# Tuning a nanobody against a Bacillus WYL domain-containing protein

The starting design is a 120-residue nanobody whose three binding loops, CDR1 to CDR3, rest against a WYL domain-containing protein from an unclassified Bacillus. All structures and outcomes here are computed, and none comes from an assay.

Target: MNSTLLRSLKEDSLLEIIYLSEKGQVSQRRIQVLDLTEEYVRAYCFLRKTNRTFKISNILSCRISSQRYKYSG

Starting nanobody: QVQLQESGGGLVQPGGSLRLSCTASESDAIFYSRGWYRQISGKERELVARINSSGSYTDYSDSVKGRFTITRDNTKNTVYLQMNSLKRGDTAVYYCNARAIRDNERISIWGQGTQVTVSS

Co-folded model of the target and the binder:
């Protein structure tokens, strides 16, 4: 788990995660990891269209997803 | 519209040093990645170094590890590449890159490039 999160941070790779909310709901999220601590992932969540903090212990699975960038400038 | 401006390129002897700078026109926190790539004549653009938003993680190509250091100064919206122990094989156009999220999409923004030439 943590090695995949670290690799995503280093490589700017998009992640797909399965996340367990505090209310016990399970959802699939696409995220761009921005930063990591020992307990939390700070990431942009494409479902919510905003930055969020995910508790690492509540990430049930994660995998790196390939996606091309749009050209800008 | 976001613009990236590189500076610091030039001519240097083998074994010498240069420091490249890349300043962004915006300081928006949507920049989750800053980096340097290079294009050696006749080759595709390749990664040199990248740094995340907080500066806690860096990634370097194997060819520059131990010689190049990427840093960022958030107060100046600027990323630096310190290039030490330069070799003739480092001759390239160096491009800075920033990655951002706009309108729920990941975008990649490039500077115009700066020439680094290592020659005796």
């Amino acid at each position: 788990m943590n090695s995949t999160l670290l690799r995503s941070l280093k490589e700017d790779s998009l992640l797909e995660i399965i996340y367990l909310s505090e209310k016990g709901q399970v959802s699939q999220r696409r995220i761009q990891v921005l930063d990591l601590t020992e307990e939390y992932v700070r990431a942009y969540c494409f479902l919510r269209k905003t930055n969020r903090t995910f508790k690492i212990s509540n990430i049930l699975s994660c995998r790196i997803s390939s996606q091309r960038y749009k050209y800008s400038g | 519209q976001v613009q990236l401006q590189e500076s610091g390129g030039g001519l240097v002897q083998p074994g010498g040093s240069l420091r490249l700078s890349c300043t962004a026109s915006e300081s928006d926190a949507i920049f989750y990645s800053r980096g340097w790539y290079r294009q050696i004549s006749g080759k595709e653009r390749e990664l040199v170094a990248r740094i995340n938003s907080s500066g806690s993680y860096t990634d370097y190509s194997d060819s520059v590890k131990g010689r190049f250091t990427i840093t960022r100064d958030n107060t100046k919206n600027t990323v630096y590449l310190q290039m030490n122990s330069l070799k003739r094989g480092d001759t390239a156009v160096y491009y800075c890159n920033a990655r951002a999220i706009r309108d729920n999409e990941r975008i990649s923004i490039w500077g115009q490039g700066t020439q680094v030439t290592v020659s005796s």

Numbering runs sequentially along each chain, without an antibody scheme. The binder's S33, R50 and R99 surround target D12, while its S54 and S56 hydrogen-bond to target D35. In CDR3, I101 and N104 lie against target Y44 and F46, and R106 and S108 pair with the backbone of target K70. Every change is made to the binder, on the current lead, which at first is this design.

1. Should we expect R99F + I107N to boost binding? No, little difference is predicted. In CDR3, phenylalanine gives up arginine's salt bridge to target D12 and hydrogen bond to target Y69, but still packs against that ring. Position 107 only grazes the target either way. The salt bridge seems dispensable, perhaps because binder R50 also pairs with that aspartate.

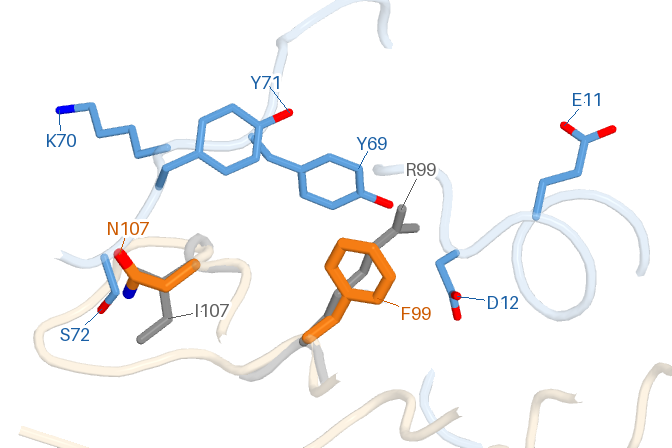
R99F + I107N near target D12, Y69, K70 and S72, with old side chains in gray, new ones in orange and target residues in blue. In every panel, a dashed line is a polar contact in that particular model; the description keeps to bonds found in a majority of the models.

2. Could N52S + N104V weaken the interaction? Yes, it is predicted to weaken greatly. S52 in CDR2 gains a hydrogen bond to target D35. Valine at 104, however, cannot make asparagine's hydrogen bonds to target Y44 and the F46 backbone, and keeps only the contact with K49. That loss is the likelier cause, though the changes are not separated.

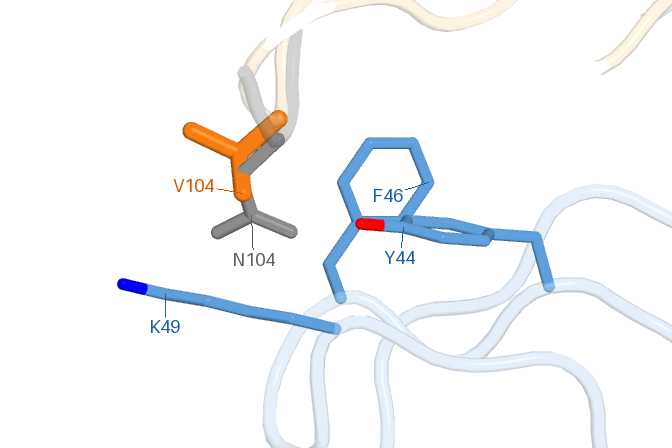
N104V beside target Y44, F46 and K49.

3. After R99Y + N104A, does the binder attach better? No, the model has it attaching far less well. It finds no reliable placement, so new contacts cannot be read. Since an aromatic residue at 99 was tolerated in variant 1, suspicion falls on the removal of the binder's N104 amide.

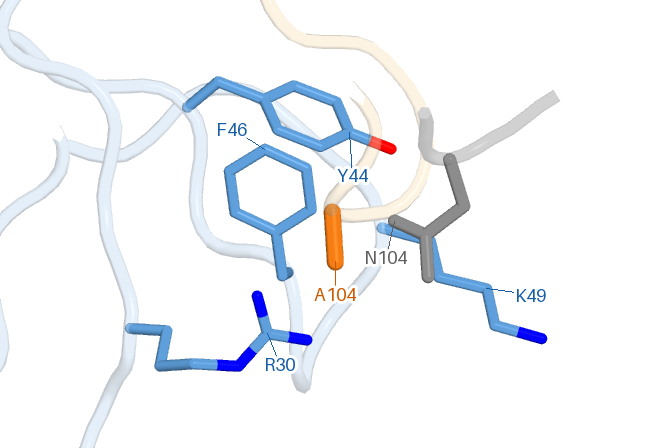
N104A laid onto the earlier design's pose, near target Y44, F46 and K49.

4. Where does I101Y + S108L land relative to the current lead? Far below it in predicted binding, with no dependable pose. Binder I101 had nestled against target Q32, Y44 and F46, and S108 against target Y69. Both replacements are larger, so crowding is plausible, but neither can be singled out.

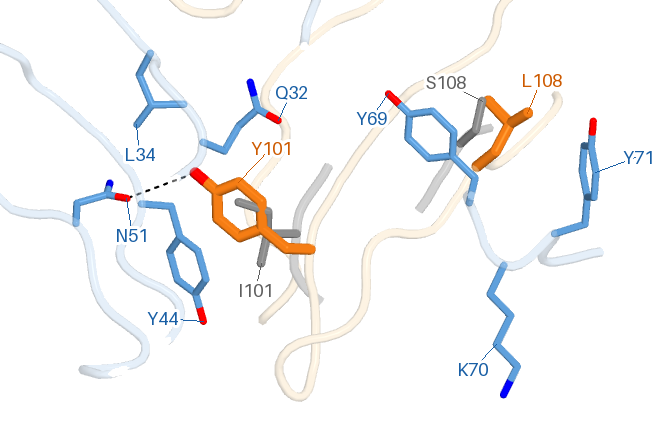
I101Y + S108L among target Q32, Y44, Y69 and K70.

5. What does T58Q mean for binding? Essentially unaltered binding is predicted. Neither threonine nor glutamine at this CDR2 position keeps steady contact with the target, so the longer side chain probably has nothing to gain or disturb.

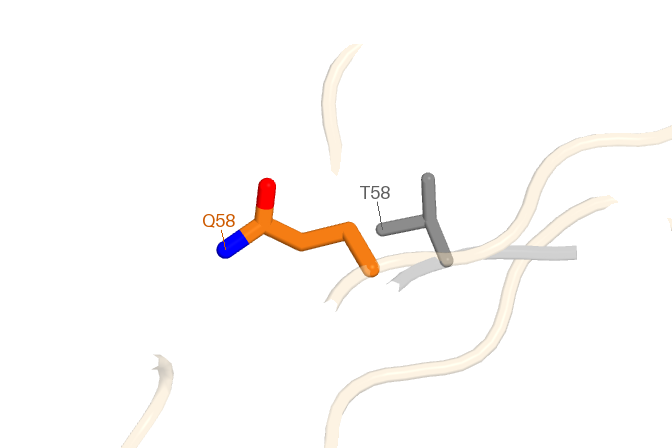
T58Q, with no target residue close enough to be drawn.

6. Should we expect S53F + I101W to boost binding? No, expect a steep decline, with no trustworthy pose. Binder S53 had only brushed target L34, D35 and R42, whereas I101 was well packed. A large ring at 101 again accompanies a large drop, which suggests limited room there, although F53 may contribute.

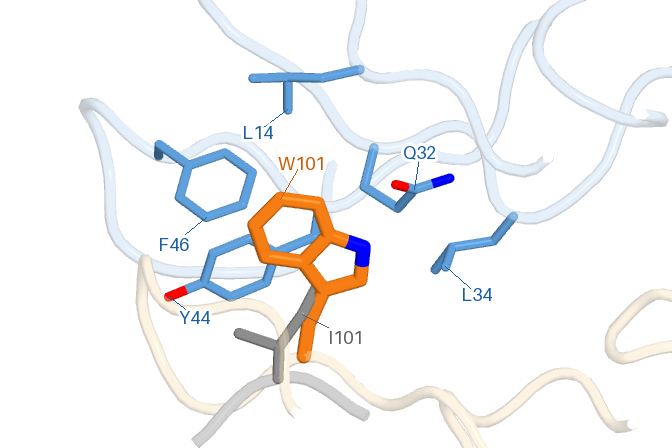
I101W laid onto the earlier design's pose, near target Q32, Y44 and F46.

7. Could S53T + R99K weaken the interaction? Unlikely; it is predicted to stay similar. Lysine preserves the positive charge, the salt bridge to target D12 and the packing on Y69, while dropping the hydrogen bond to that tyrosine. Threonine at 53, like serine, hardly reaches target L34.

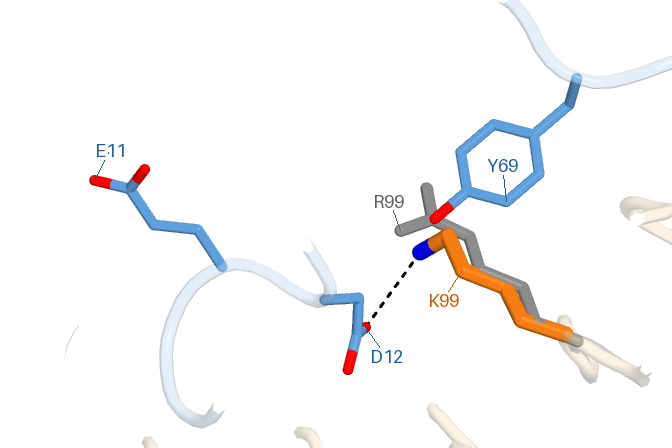
R99K beside target E11, D12 and Y69.

8. Does the binder attach better after Y57L + E105M? No, about as before in the model. Leucine in CDR2 covers target L9 and K10 as tyrosine did, and also reaches L6. Methionine in CDR3 loses the salt bridge to target K70 but still lies against it. Nonpolar contact may suffice at both sites, or a gain may offset a loss.

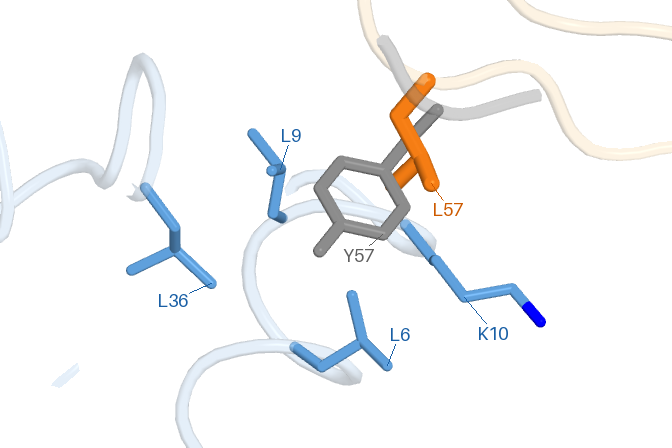
Y57L against target L6, L9 and K10.

9. Where does S53N + I107Y land relative to the current lead? Above it in predicted binding, so it becomes the lead and both changes carry forward. Two glancing contacts turn substantial. N53 packs on target L34 and hydrogen-bonds to R42, while Y107 lays its broad ring against target K70 and S72. Binder I30 also settles onto target L34 and Y44. Some contacts elsewhere fade, and the credit cannot be divided between the changes.

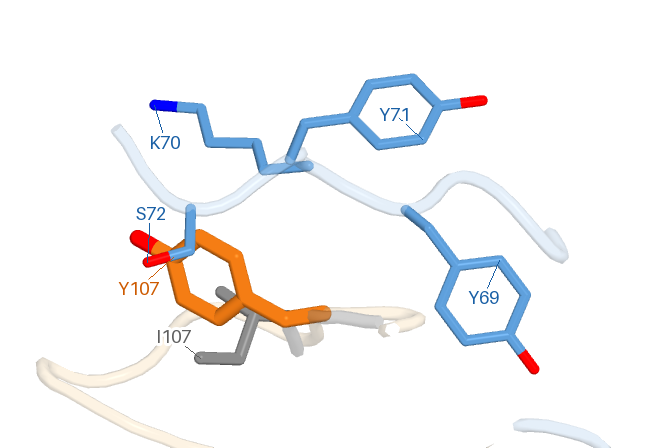
I107Y beside target Y69, K70, Y71 and S72.

10. What does Y32K mean for binding? Reduced binding is predicted. The binder's CDR1 tyrosine had packed on target D12 and Q32. Lysine touches target Q32 and L34 but leaves D12, forming no salt bridge with it. A flexible, charged side chain probably suits this partly nonpolar spot poorly.

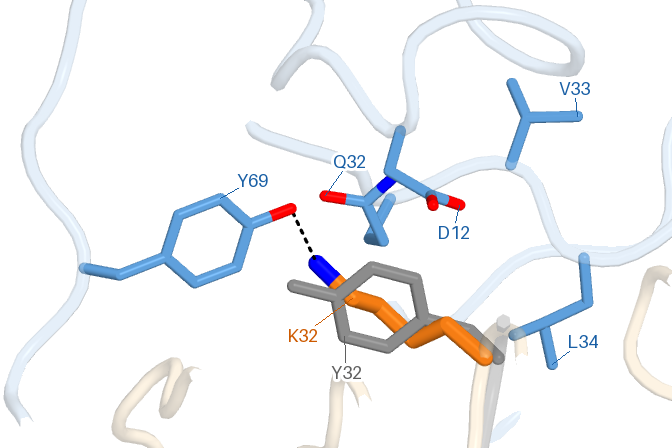
Y32K near target D12, Q32 and L34.

11. Should we expect S33Y + S108E to boost binding? No, expect a decline. Y33 in CDR1 trades serine's hydrogen bond to target D12 for packing on it and a bond to the target's L9 backbone. E108 adds contact with target Y71 and backbone pairing with K70 and S72. These gains do not explain the drop; the lost bond to the aspartate may matter more.

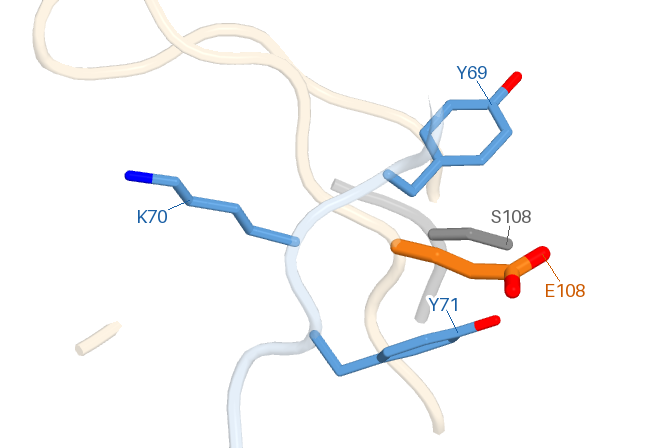
S108E beside target Y69, K70 and Y71.

12. Could N53K + S56T weaken the interaction? Yes, it likely does in the model. T56 retains the hydrogen bond to target D35, but K53 loses hold of target L34 and R42, and binder I30 loses its packing too. Lysine cannot accept a hydrogen bond from arginine and may be repelled by it, making position 53 the likelier cause.

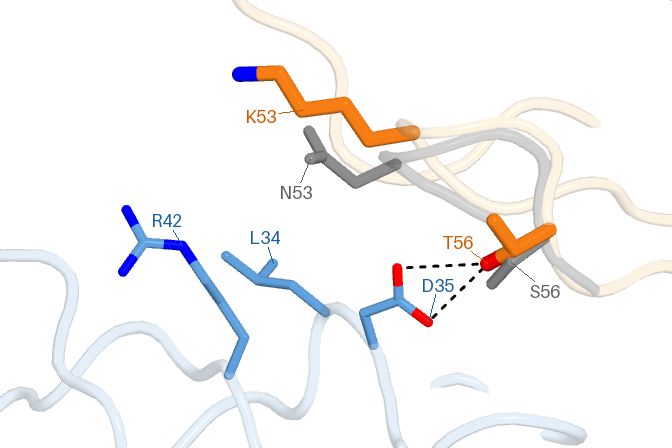
N53K + S56T near target L34, D35 and R42.

13. After Y32F + R50Y, does the binder attach better? No, it is predicted to attach about as before. Binder F32 keeps the packing on target D12 and Q32 and adds Y69, so the tyrosine hydroxyl seems unnecessary. Y50 in CDR2 replaces a salt bridge to target D12 with a hydrogen bond, which may be enough while binder R99 supplies a charge.

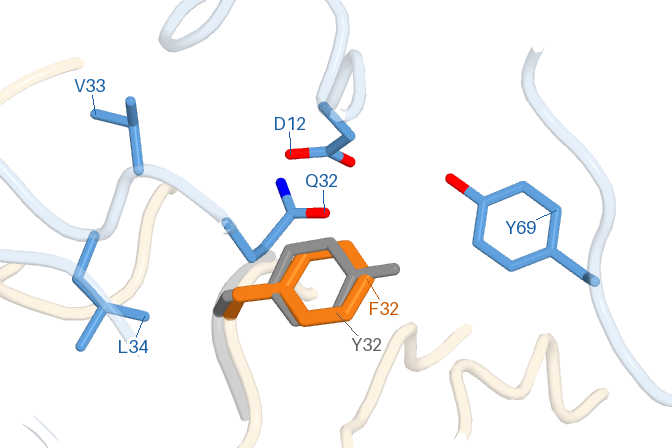
Y32F near target D12, Q32 and Y69.

14. Where does Y57M + N104A land relative to the current lead? Far below it in predicted binding. M57 touches target L6, L9 and K10, just as the tolerated leucine did. A104 still meets target K49, but loses the hydrogen bonds to Y44 and the F46 backbone, along with the packing on F46. With different partner changes each time, replacing N104 keeps coinciding with a large drop, which strongly implicates it.

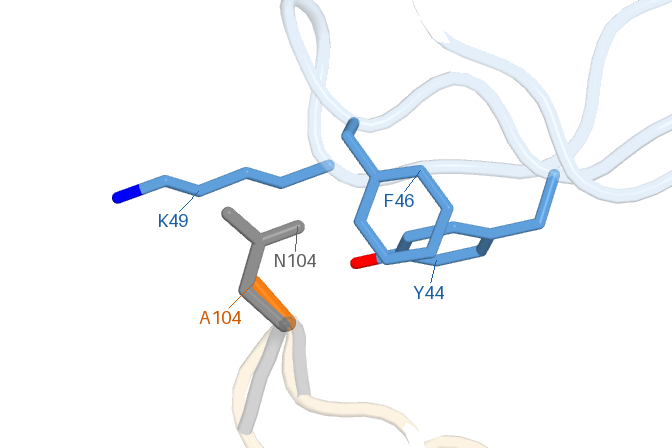
N104A beside target Y44, F46 and K49.

15. What does I101M mean for binding? Sharply reduced binding is predicted. Methionine touches the same target Q32, Y44 and F46, so the contacts offer little explanation. This change stands alone, which shows that position 101 is sensitive in itself. Isoleucine's compact, branched shape probably fits better than a flexible chain or the rings tried earlier.

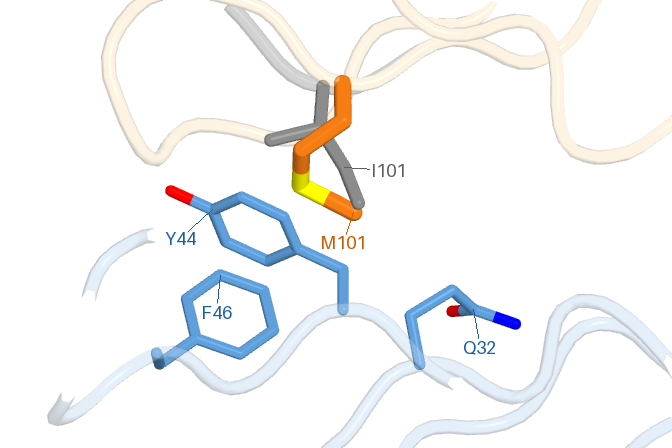
I101M against target Q32, Y44 and F46.

16. Should we expect D103R + S108D to boost binding? Yes, a boost is predicted, and both changes pass into the new lead. D108 keeps the packing on target Y69 and restores a backbone hydrogen bond with K70 that the previous lead lacked. Position 103 makes no steady contact before or after. The pair may settle CDR3 into a better shape, but backbone pairing alone is no explanation, since variant 11 had it too.

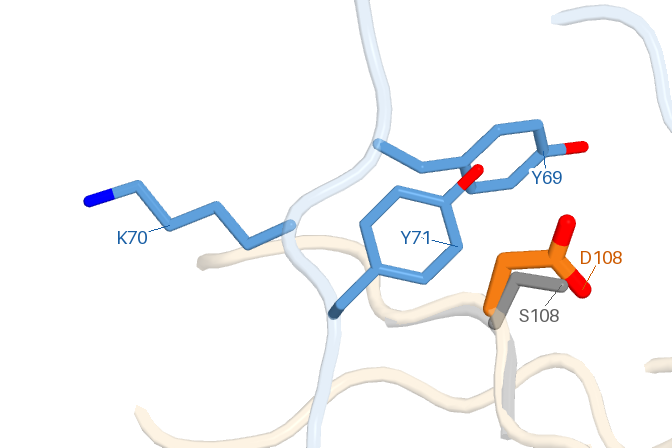
S108D beside target Y69, K70 and Y71.

17. Could Y32V weaken the interaction? Unlikely; it is predicted to strengthen it, and the change is kept. Though smaller than tyrosine, valine stays against target D12 and Q32 and adds L34. Binder D108 also extends its backbone pairing to target S72. Lysine reached the same leucine and fared worse, so the benefit probably comes from a compact, uncharged fit.

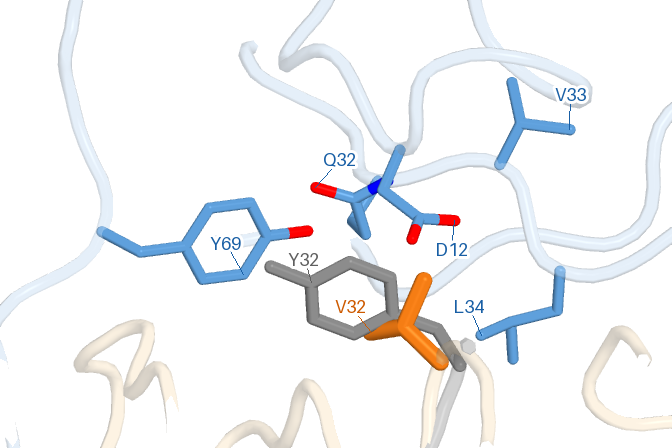
Y32V near target D12, Q32 and L34.

The best design carries Y32V + S53N + D103R + I107Y + S108D. It is predicted to bind far better than the start, and its interface is modelled with confidence.

Final nanobody: QVQLQESGGGLVQPGGSLRLSCTASESDAIFVSRGWYRQISGKERELVARINNSGSYTDYSDSVKGRFTITRDNTKNTVYLQMNSLKRGDTAVYYCNARAIRRNERYDIWGQGTQVTVSS

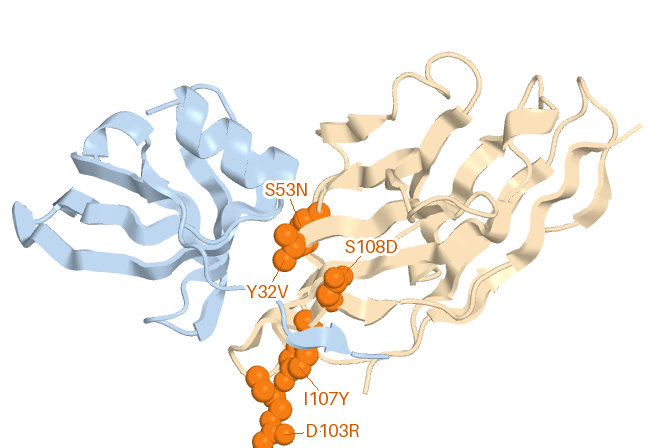
The whole final complex, with the target in pale blue, the binder in pale orange and side chains that differ from the start as orange spheres.

## What this target wants from a binder

The predictions most clearly favor keeping the binder's I101, packed against target Q32, Y44 and F46, and its N104, whose amide bonds to target Y44 and the F46 backbone. Binder R106 also makes extensive contacts, though it was never varied.

Around target L34, they favor a small hydrophobic residue at binder position 32 and an asparagine at 53 that can bond to target R42. Along target Y69 to S72, they favor tyrosine at binder 107 and aspartate at 108, the latter together with R103. Of these gains, only V32 was tested alone.

In the best design, binder S33, R50 and R99 engage target D12, and binder S54 and S56 bond to target D35. Either arginine appears replaceable while the other remains, and binder positions 57, 58 and 105 tolerate some change.

The predictions argue against methionine or large rings at binder 101, nonpolar replacements at 104, and lysine at 32 or, probably, 53.